Client: A phenylalanine on one helix stands out in this site on the cell division protein SepF, from an unclassified Candidatus Margulisiibacteriota bacterium. What surrounds it?

Target: MMENAKAFFGLDLDITGSKQTTRPVAQISIIEPRSFLEAESIASLLLDRTPVLINLAHIDDHEGNRLLEFLAGSLFAIDGEMVRVSKLIYLTSPSSTAINYVEKSQ

Starting nanobody: DVQLQASGGGSVQAGGSLRLSCVASQNISRMYYLGWYRQVPGSQRERVALIYKSAAKYAGSVEGRFTISRDNAKNSIYLQMNNLKPEDSAVYYCRAGRYNSYWGQGTQVTVSS

The two are predicted to dock like this:
């Protein structure tokens, strides 16, 4: 079951004589911003359709909240979304359907 | 966590109007992801309208007919649906959250020709 999904997803088929389908390597940028000055570079990654995991551990609360508000506006513009993974960890995606949050049962 | 209670659905003839309401369990004034989505069985949930601060976006199929609004004092978002068409029939879900997507339970809209 899982092997079929993995083999189907993200793998190129090597077919002799036919056009080879090139799938981009999925990548997620992990950013630990230190100030609001990094907001535009993060937004640029989202505009380039790259998901960004944001770790606010090295930025004060005020600057971190300002950054999140800026990114929320950017994500609204491109129909993306932001999900809080933990207190200081946020996953931002350029697509609102790209994030699947799986909750554990107790 | 934010709980959302959607209401206002029902049956209406084509050309009619309905107003959907969604009441949140928490203050929505600082929330970024406020909107309405709809889903017919067998299809993916599609975005109908979003509102961010004072700016609104609409799916092309509903633009000019639907209006999203918010009332921060009542922790509510609304969808005014005018000139309804049979293809507007769906379960409508509200969405709200600051950094997460919380969803209402859905309210059925059925438009007869």

Consultant: That is Phe76, numbering each chain sequentially rather than by an antibody scheme. The target's helix also carries Asn65, Leu68, Glu69, Ala72 and Gly73, then a loop with Asp79 leads into a strand with Met82 and Arg84. All structures and outcomes here come from computation, not experiment. Each round edits the nanobody and is compared with the reference, the best design so far.

Client: Is the K57W/N100Y variant a tighter or a looser binder than the start?

Consultant: Looser, by prediction, with no reliable pose. In CDR2, Lys57 pairs with the target's Asp79 and hydrogen-bonds to the Phe76 and Ala77 backbone. Tryptophan cannot supply that charge, though the CDR3 edit at 100 may share the blame.

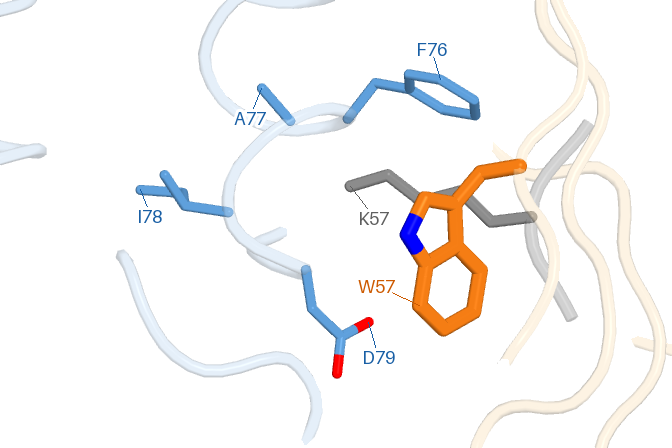
K57W near the target's Phe76, Ala77 and Asp79, with the old side chain gray, the new one orange and target residues blue. Only one of the repeated predictions is pictured each time, with dashes for its possible hydrogen bonds; the text goes by what most predictions agree on, which may be fewer bonds.

Client: Is binding gained or reduced with N100D?

Consultant: Gained, in the prediction. Asn100 only grazes the target's Arg84, whereas aspartate packs against it and forms a salt bridge, the likely benefit. This becomes the reference.

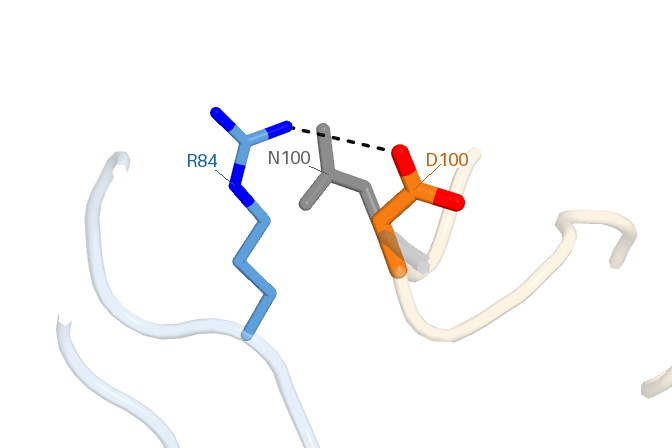
N100D beside the target's Arg84.

Client: Is Y33R/A55S an improvement?

Consultant: No, a predicted step backward. CDR1's Tyr33 rests on the target's Ala72 and hydrogen-bonds to its backbone; arginine pairs with Glu81 instead. Ser55 in CDR2 still touches Phe76, but the binder's Lys53 loses its salt bridge to Glu69. The new charge pair apparently cannot repay a weaker hold on the helix.

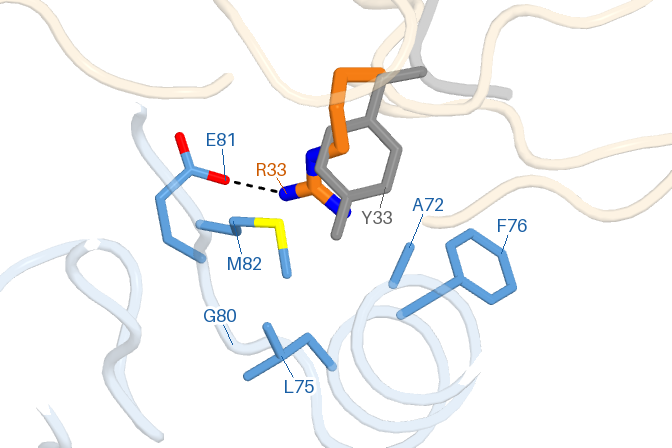
Y33R near the target's Ala72, Phe76 and Glu81.

Client: Does Y52I/D100L bind tighter or looser?

Consultant: Much looser, as modelled, and no dependable pose emerges. CDR2's Tyr52 lies over the target's Ala72, Gly73 and Phe76, where tiny side chains leave room for a flat ring. Branched isoleucine may fit poorly, and leucine also forfeits the Arg84 salt bridge.

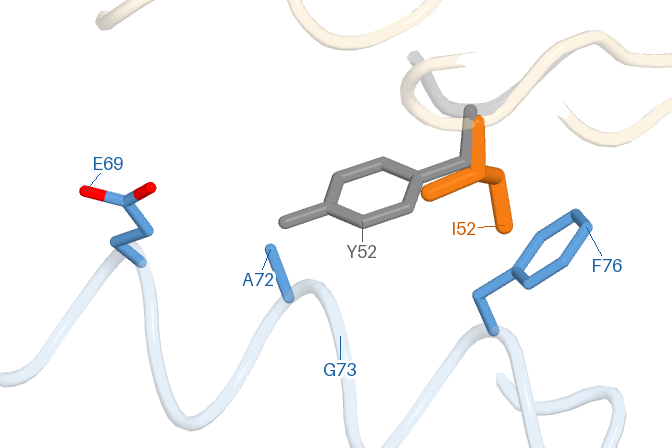
Y52I against the target's Ala72, Gly73 and Phe76.

Client: Is binding gained or reduced with Y52S/K57R?

Consultant: Predicted binding is reduced, and the pose is uncertain. Arginine keeps the positive charge facing the target's Asp79, while serine cannot cover the helix as Tyr52 does. I suspect the missing ring, but the edits are not separated.

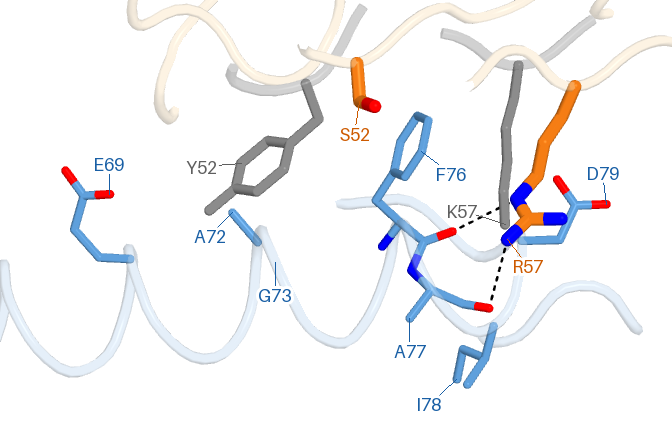
Y52S/K57R near the target's Gly73, Phe76 and Asp79.

Client: Does G97S/Y99G/D100N, all in CDR3, improve on the reference?

Consultant: Yes, a predicted improvement, and all three carry forward. Tyr99's packing on the target's Leu68, Glu69, Met82 and Tyr90 gives way to a backbone hydrogen bond between Gly99 and Arg84. The pose shifts, and CDR1's Tyr32 settles onto Leu68, Ala72 and Met82. Asn100 gives up the salt bridge, and Ser97 makes no lasting contact. Removing bulk may let the binder seat better, though no single edit can be credited.

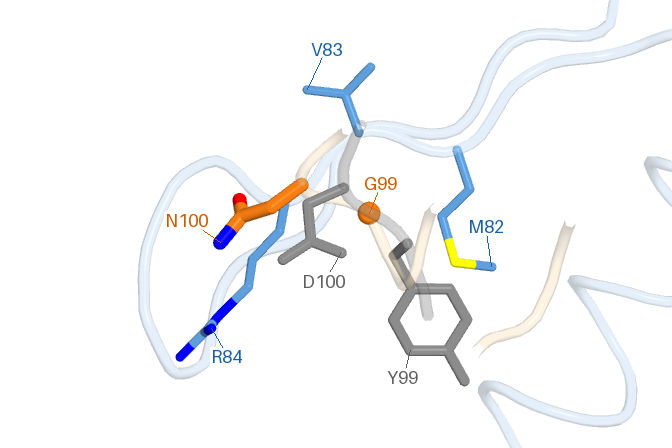
Y99G/D100N along the target's Met82, Val83 and Arg84.

Client: Is L50K tighter or looser?

Consultant: Neither; predicted affinity about matches the reference, which stays. Lysine keeps this CDR2 position's packing on the target's Phe76 and adds a salt bridge to Asp79. The binder's Lys57 already pairs with that aspartate, so another partner may add little.

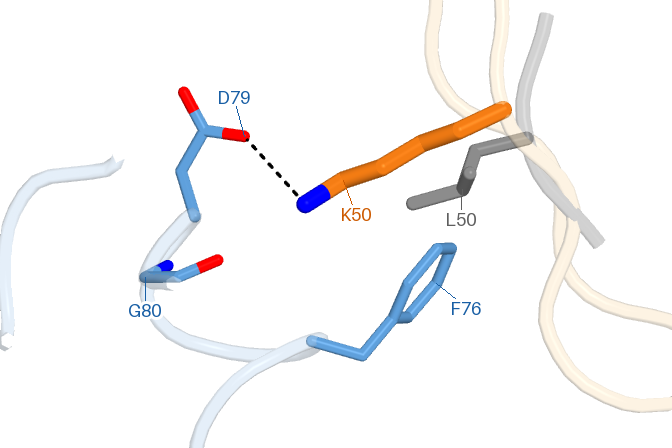
L50K near the target's Phe76 and Asp79.

Client: Is binding gained or reduced with K53T/A55P/N100I?

Consultant: Sharply reduced, the prediction says, with no trustworthy pose. Threonine removes the salt bridge to the target's Glu69, proline constrains CDR2 beside Phe76, and isoleucine sets a nonpolar group against Arg84. Any of them could hurt.

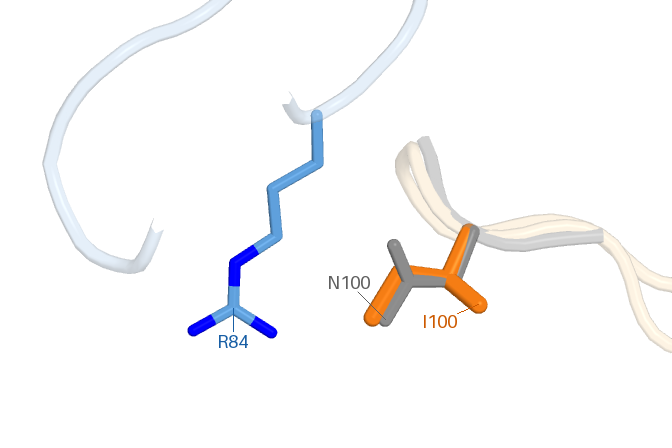
N100I beside the target's Arg84.

Client: Is I51P an improvement?

Consultant: No, a large predicted step backward, without a settled pose. Ile51 hardly reaches the target's Phe76, so lost contact explains little. Proline has no backbone NH and probably distorts the strand supporting CDR2.

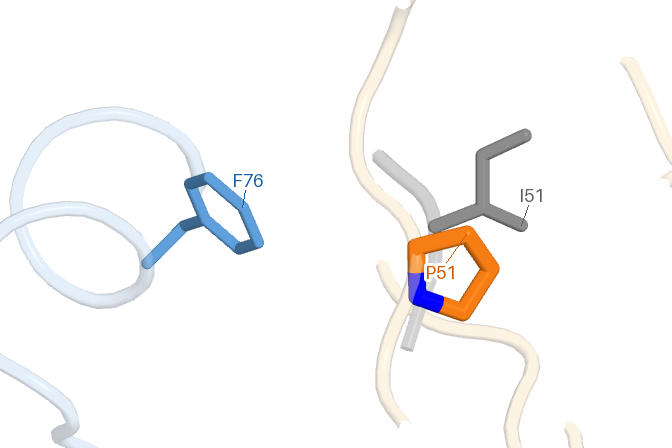
I51P near the target's Phe76.

Client: Is A55P alone tighter or looser?

Consultant: Far looser in the model, with no credible pose. Ala55 nestles against the target's Phe76, and proline may force that turn out of shape. This edit could by itself account for the earlier result with K53T/A55P/N100I.

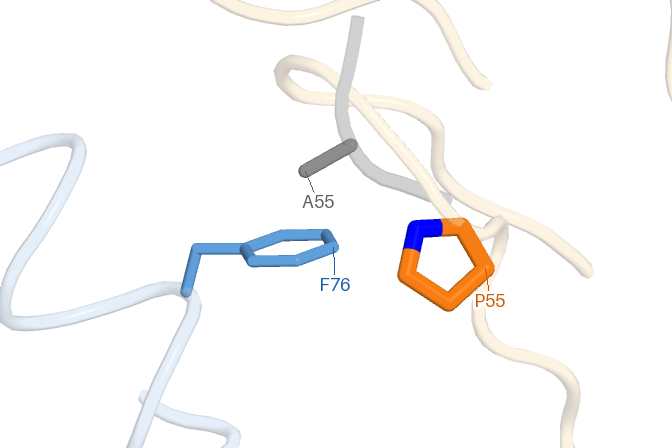
A55P beside the target's Phe76.

Client: Is binding gained or reduced with Y52F?

Consultant: Gained, by computation, giving a new reference. Phenylalanine drops Tyr52's hydrogen bonds to the target's Glu69 but still covers Ala72, Gly73 and Phe76, and CDR3's Arg98 gains a hydrogen bond to Asn65. The ring seems to be what counts, and the hydroxyl may not repay the cost of shedding water.

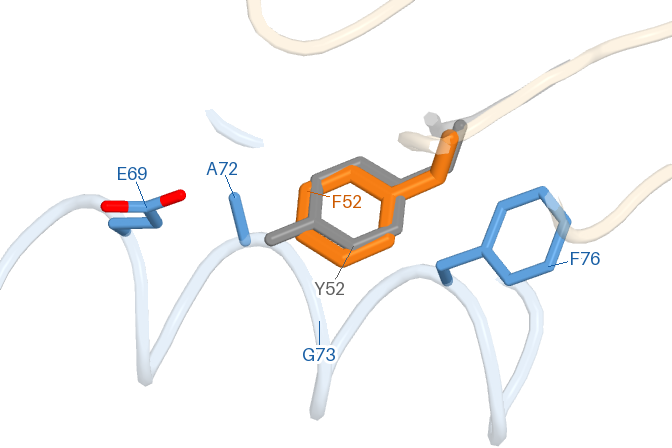
Y52F over the target's Glu69, Ala72, Gly73 and Phe76.

Client: Does R98W improve on that?

Consultant: No, it is predicted to be much worse. Tryptophan abandons the hydrogen bond to the target's Asn65 and packs on Leu68, Ala72 and Met82, exactly the contacts the binder's Tyr32 loses. The two rings appear to compete for one patch.

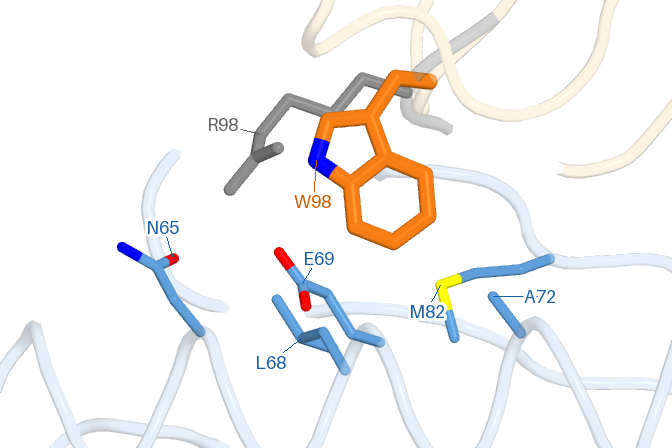
R98W near the target's Asn65, Leu68, Ala72 and Met82.

Client: Is R98Y/G99L tighter or looser?

Consultant: Much looser, by prediction, and the binder finds no clear placement. The edits replace Arg98, which bonds to the target's Asn65, and add bulk where Gly99 meets the Arg84 backbone. Crowding at either position is plausible.

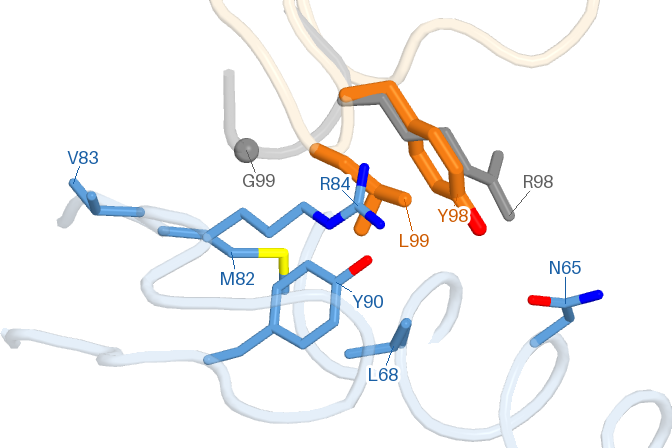
R98Y/G99L near the target's Asn65, Leu68 and Arg84.

Client: Is binding gained or reduced with Y33M?

Consultant: Modelled binding is greatly reduced. Methionine still touches the target's Phe76 but loses Tyr33's packing and backbone hydrogen bond at Ala72, and the binder's Arg98 lets go of Asn65. A rigid ring with a polar tip seems to suit this spot.

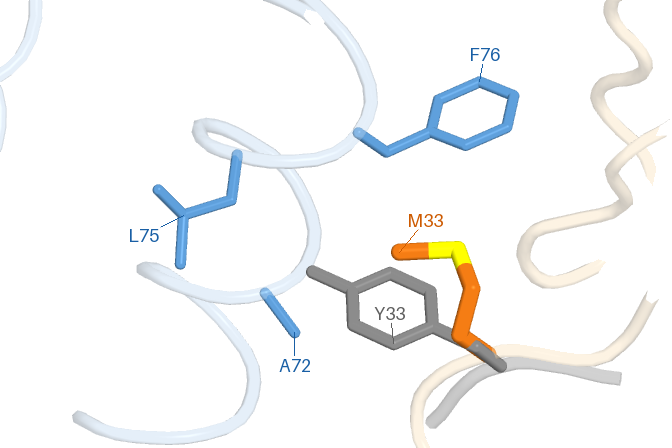
Y33M near the target's Ala72 and Phe76.

Client: Is Y32F/N100D an improvement?

Consultant: Yes, a predicted improvement, and the reference takes both. Phe32 keeps tyrosine's packing on the target's Leu68, Glu69, Ala72 and Met82, a largely nonpolar patch, while Asp100 restores the Arg84 salt bridge. N100D helps alone in an earlier round, so it probably contributes; Y32F's share is unknown.

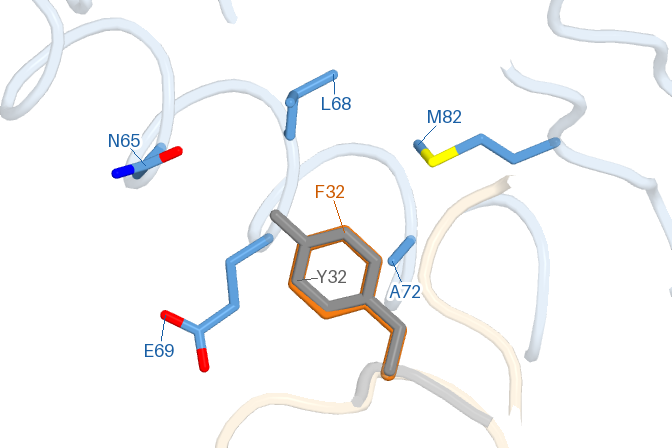
Y32F against the target's Leu68, Glu69, Ala72 and Met82.

Client: Is F32Y/F52Y/G99Y tighter or looser?

Consultant: Far looser, as computed. Tyr99 trades the backbone bond with the target's Arg84 for packing on Asn65 and Leu68, while Tyr32 loses Leu68 and Met82. Tyr52 packs as before, but the binder's Lys53 and Arg98 lose their partners. This suggests crowding around Leu68 again, although the edits act together.

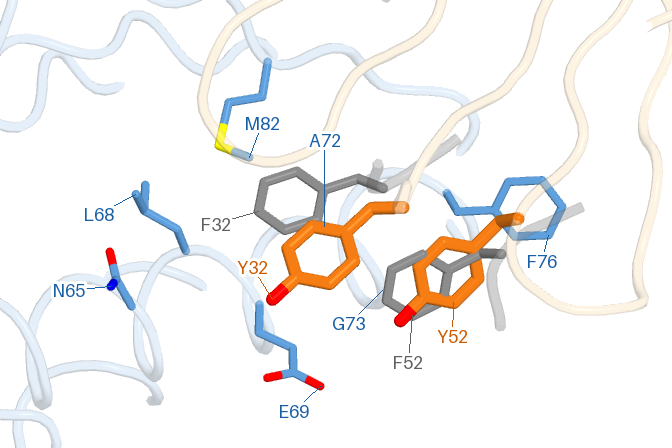
F32Y/F52Y near the target's Leu68, Ala72, Phe76 and Met82.

Client: Is binding gained or reduced with Y33F/L50F/R98K?

Consultant: Heavily reduced, in the prediction. Phe33 keeps its packing but cannot hydrogen-bond to the target's Ala72, and Lys98 scarcely reaches Asn65. Phe50 still meets Phe76, while framework Arg47 loses its salt bridge to Asp79. The missing polar contacts may matter, but I cannot apportion the loss.

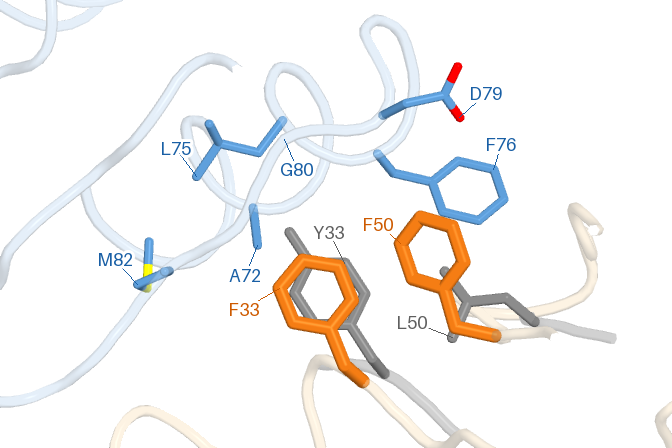
Y33F/L50F near the target's Ala72, Phe76 and Asp79.

Client: Is L50T an improvement?

Consultant: No, it is predicted to be roughly equal, so Leu50 stays. Threonine only brushes the target's Phe76, and the binder's Arg47 loses its Asp79 salt bridge. As with lysine, the position seems tolerant.

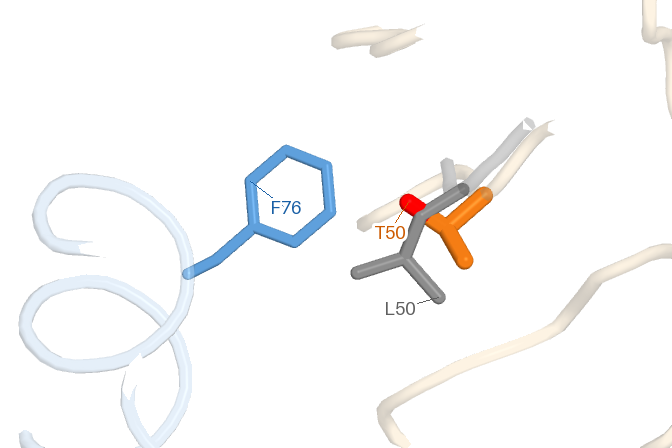
L50T beside the target's Phe76.

Client: Is G99L alone tighter or looser?

Consultant: Much looser, as modelled. The backbone bond to the target's Arg84 disappears, and leucine makes only glancing contacts. The pose shifts, taking the binder's Phe32 off Met82 and Tyr33 off Phe76. This arrangement apparently leaves little room for a large side chain at 99.

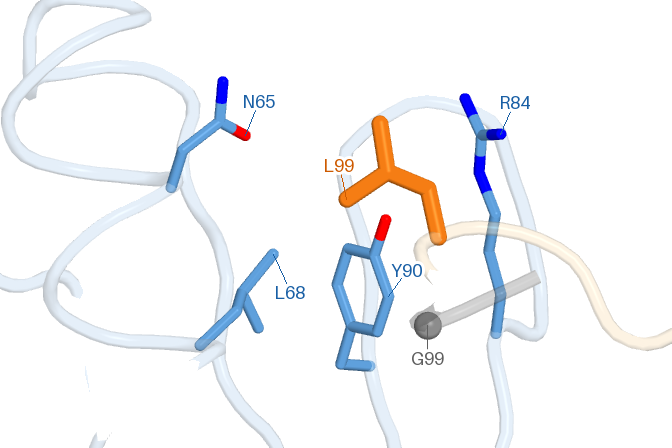
G99L among the target's Asn65, Leu68, Arg84 and Tyr90.

Client: Which design is best overall?

Consultant: The one carrying Y32F/Y52F/G97S/Y99G/N100D. Its predicted binding is far better than the start's, with a confidently modelled interface.

Final nanobody: DVQLQASGGGSVQAGGSLRLSCVASQNISRMFYLGWYRQVPGSQRERVALIFKSAAKYAGSVEGRFTISRDNAKNSIYLQMNNLKPEDSAVYYCRASRGDSYWGQGTQVTVSS

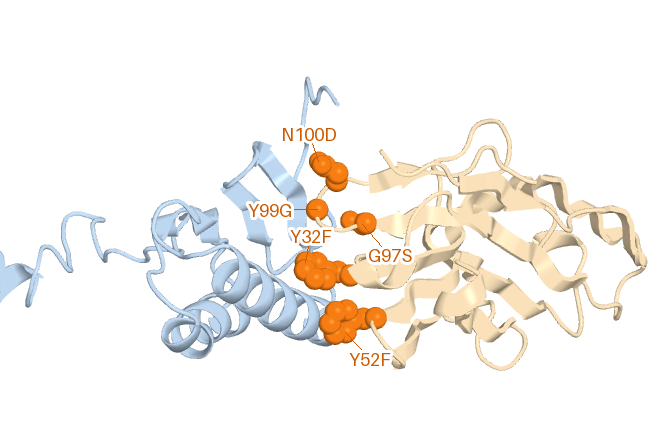
The final complex, with the target pale blue, the binder pale orange and side chains that differ from the start as orange spheres.

Client: What does this target want from a binder?

Consultant: The predictions favor aromatic rings along its helix: Phe52 over Ala72, Gly73 and Phe76, Phe32 on Leu68 and Met82, and Tyr33 with its hydroxyl available to the Ala72 backbone. At the strand they favor Gly99, backbone to backbone with Arg84, and Asp100 to match that arginine's charge. Around the rim, the best design sets Lys53 against Glu69, Arg47 and Lys57 against Asp79, and Arg98 against Asn65, though these are less cleanly tested.

Position 50 accepts leucine, lysine or threonine. The predictions argue against proline at 51 or 55, replacing Tyr33, and rings at 98 or bulk at 99 that crowd the fit around Leu68. Added contacts seem of little use when they displace ones already well placed.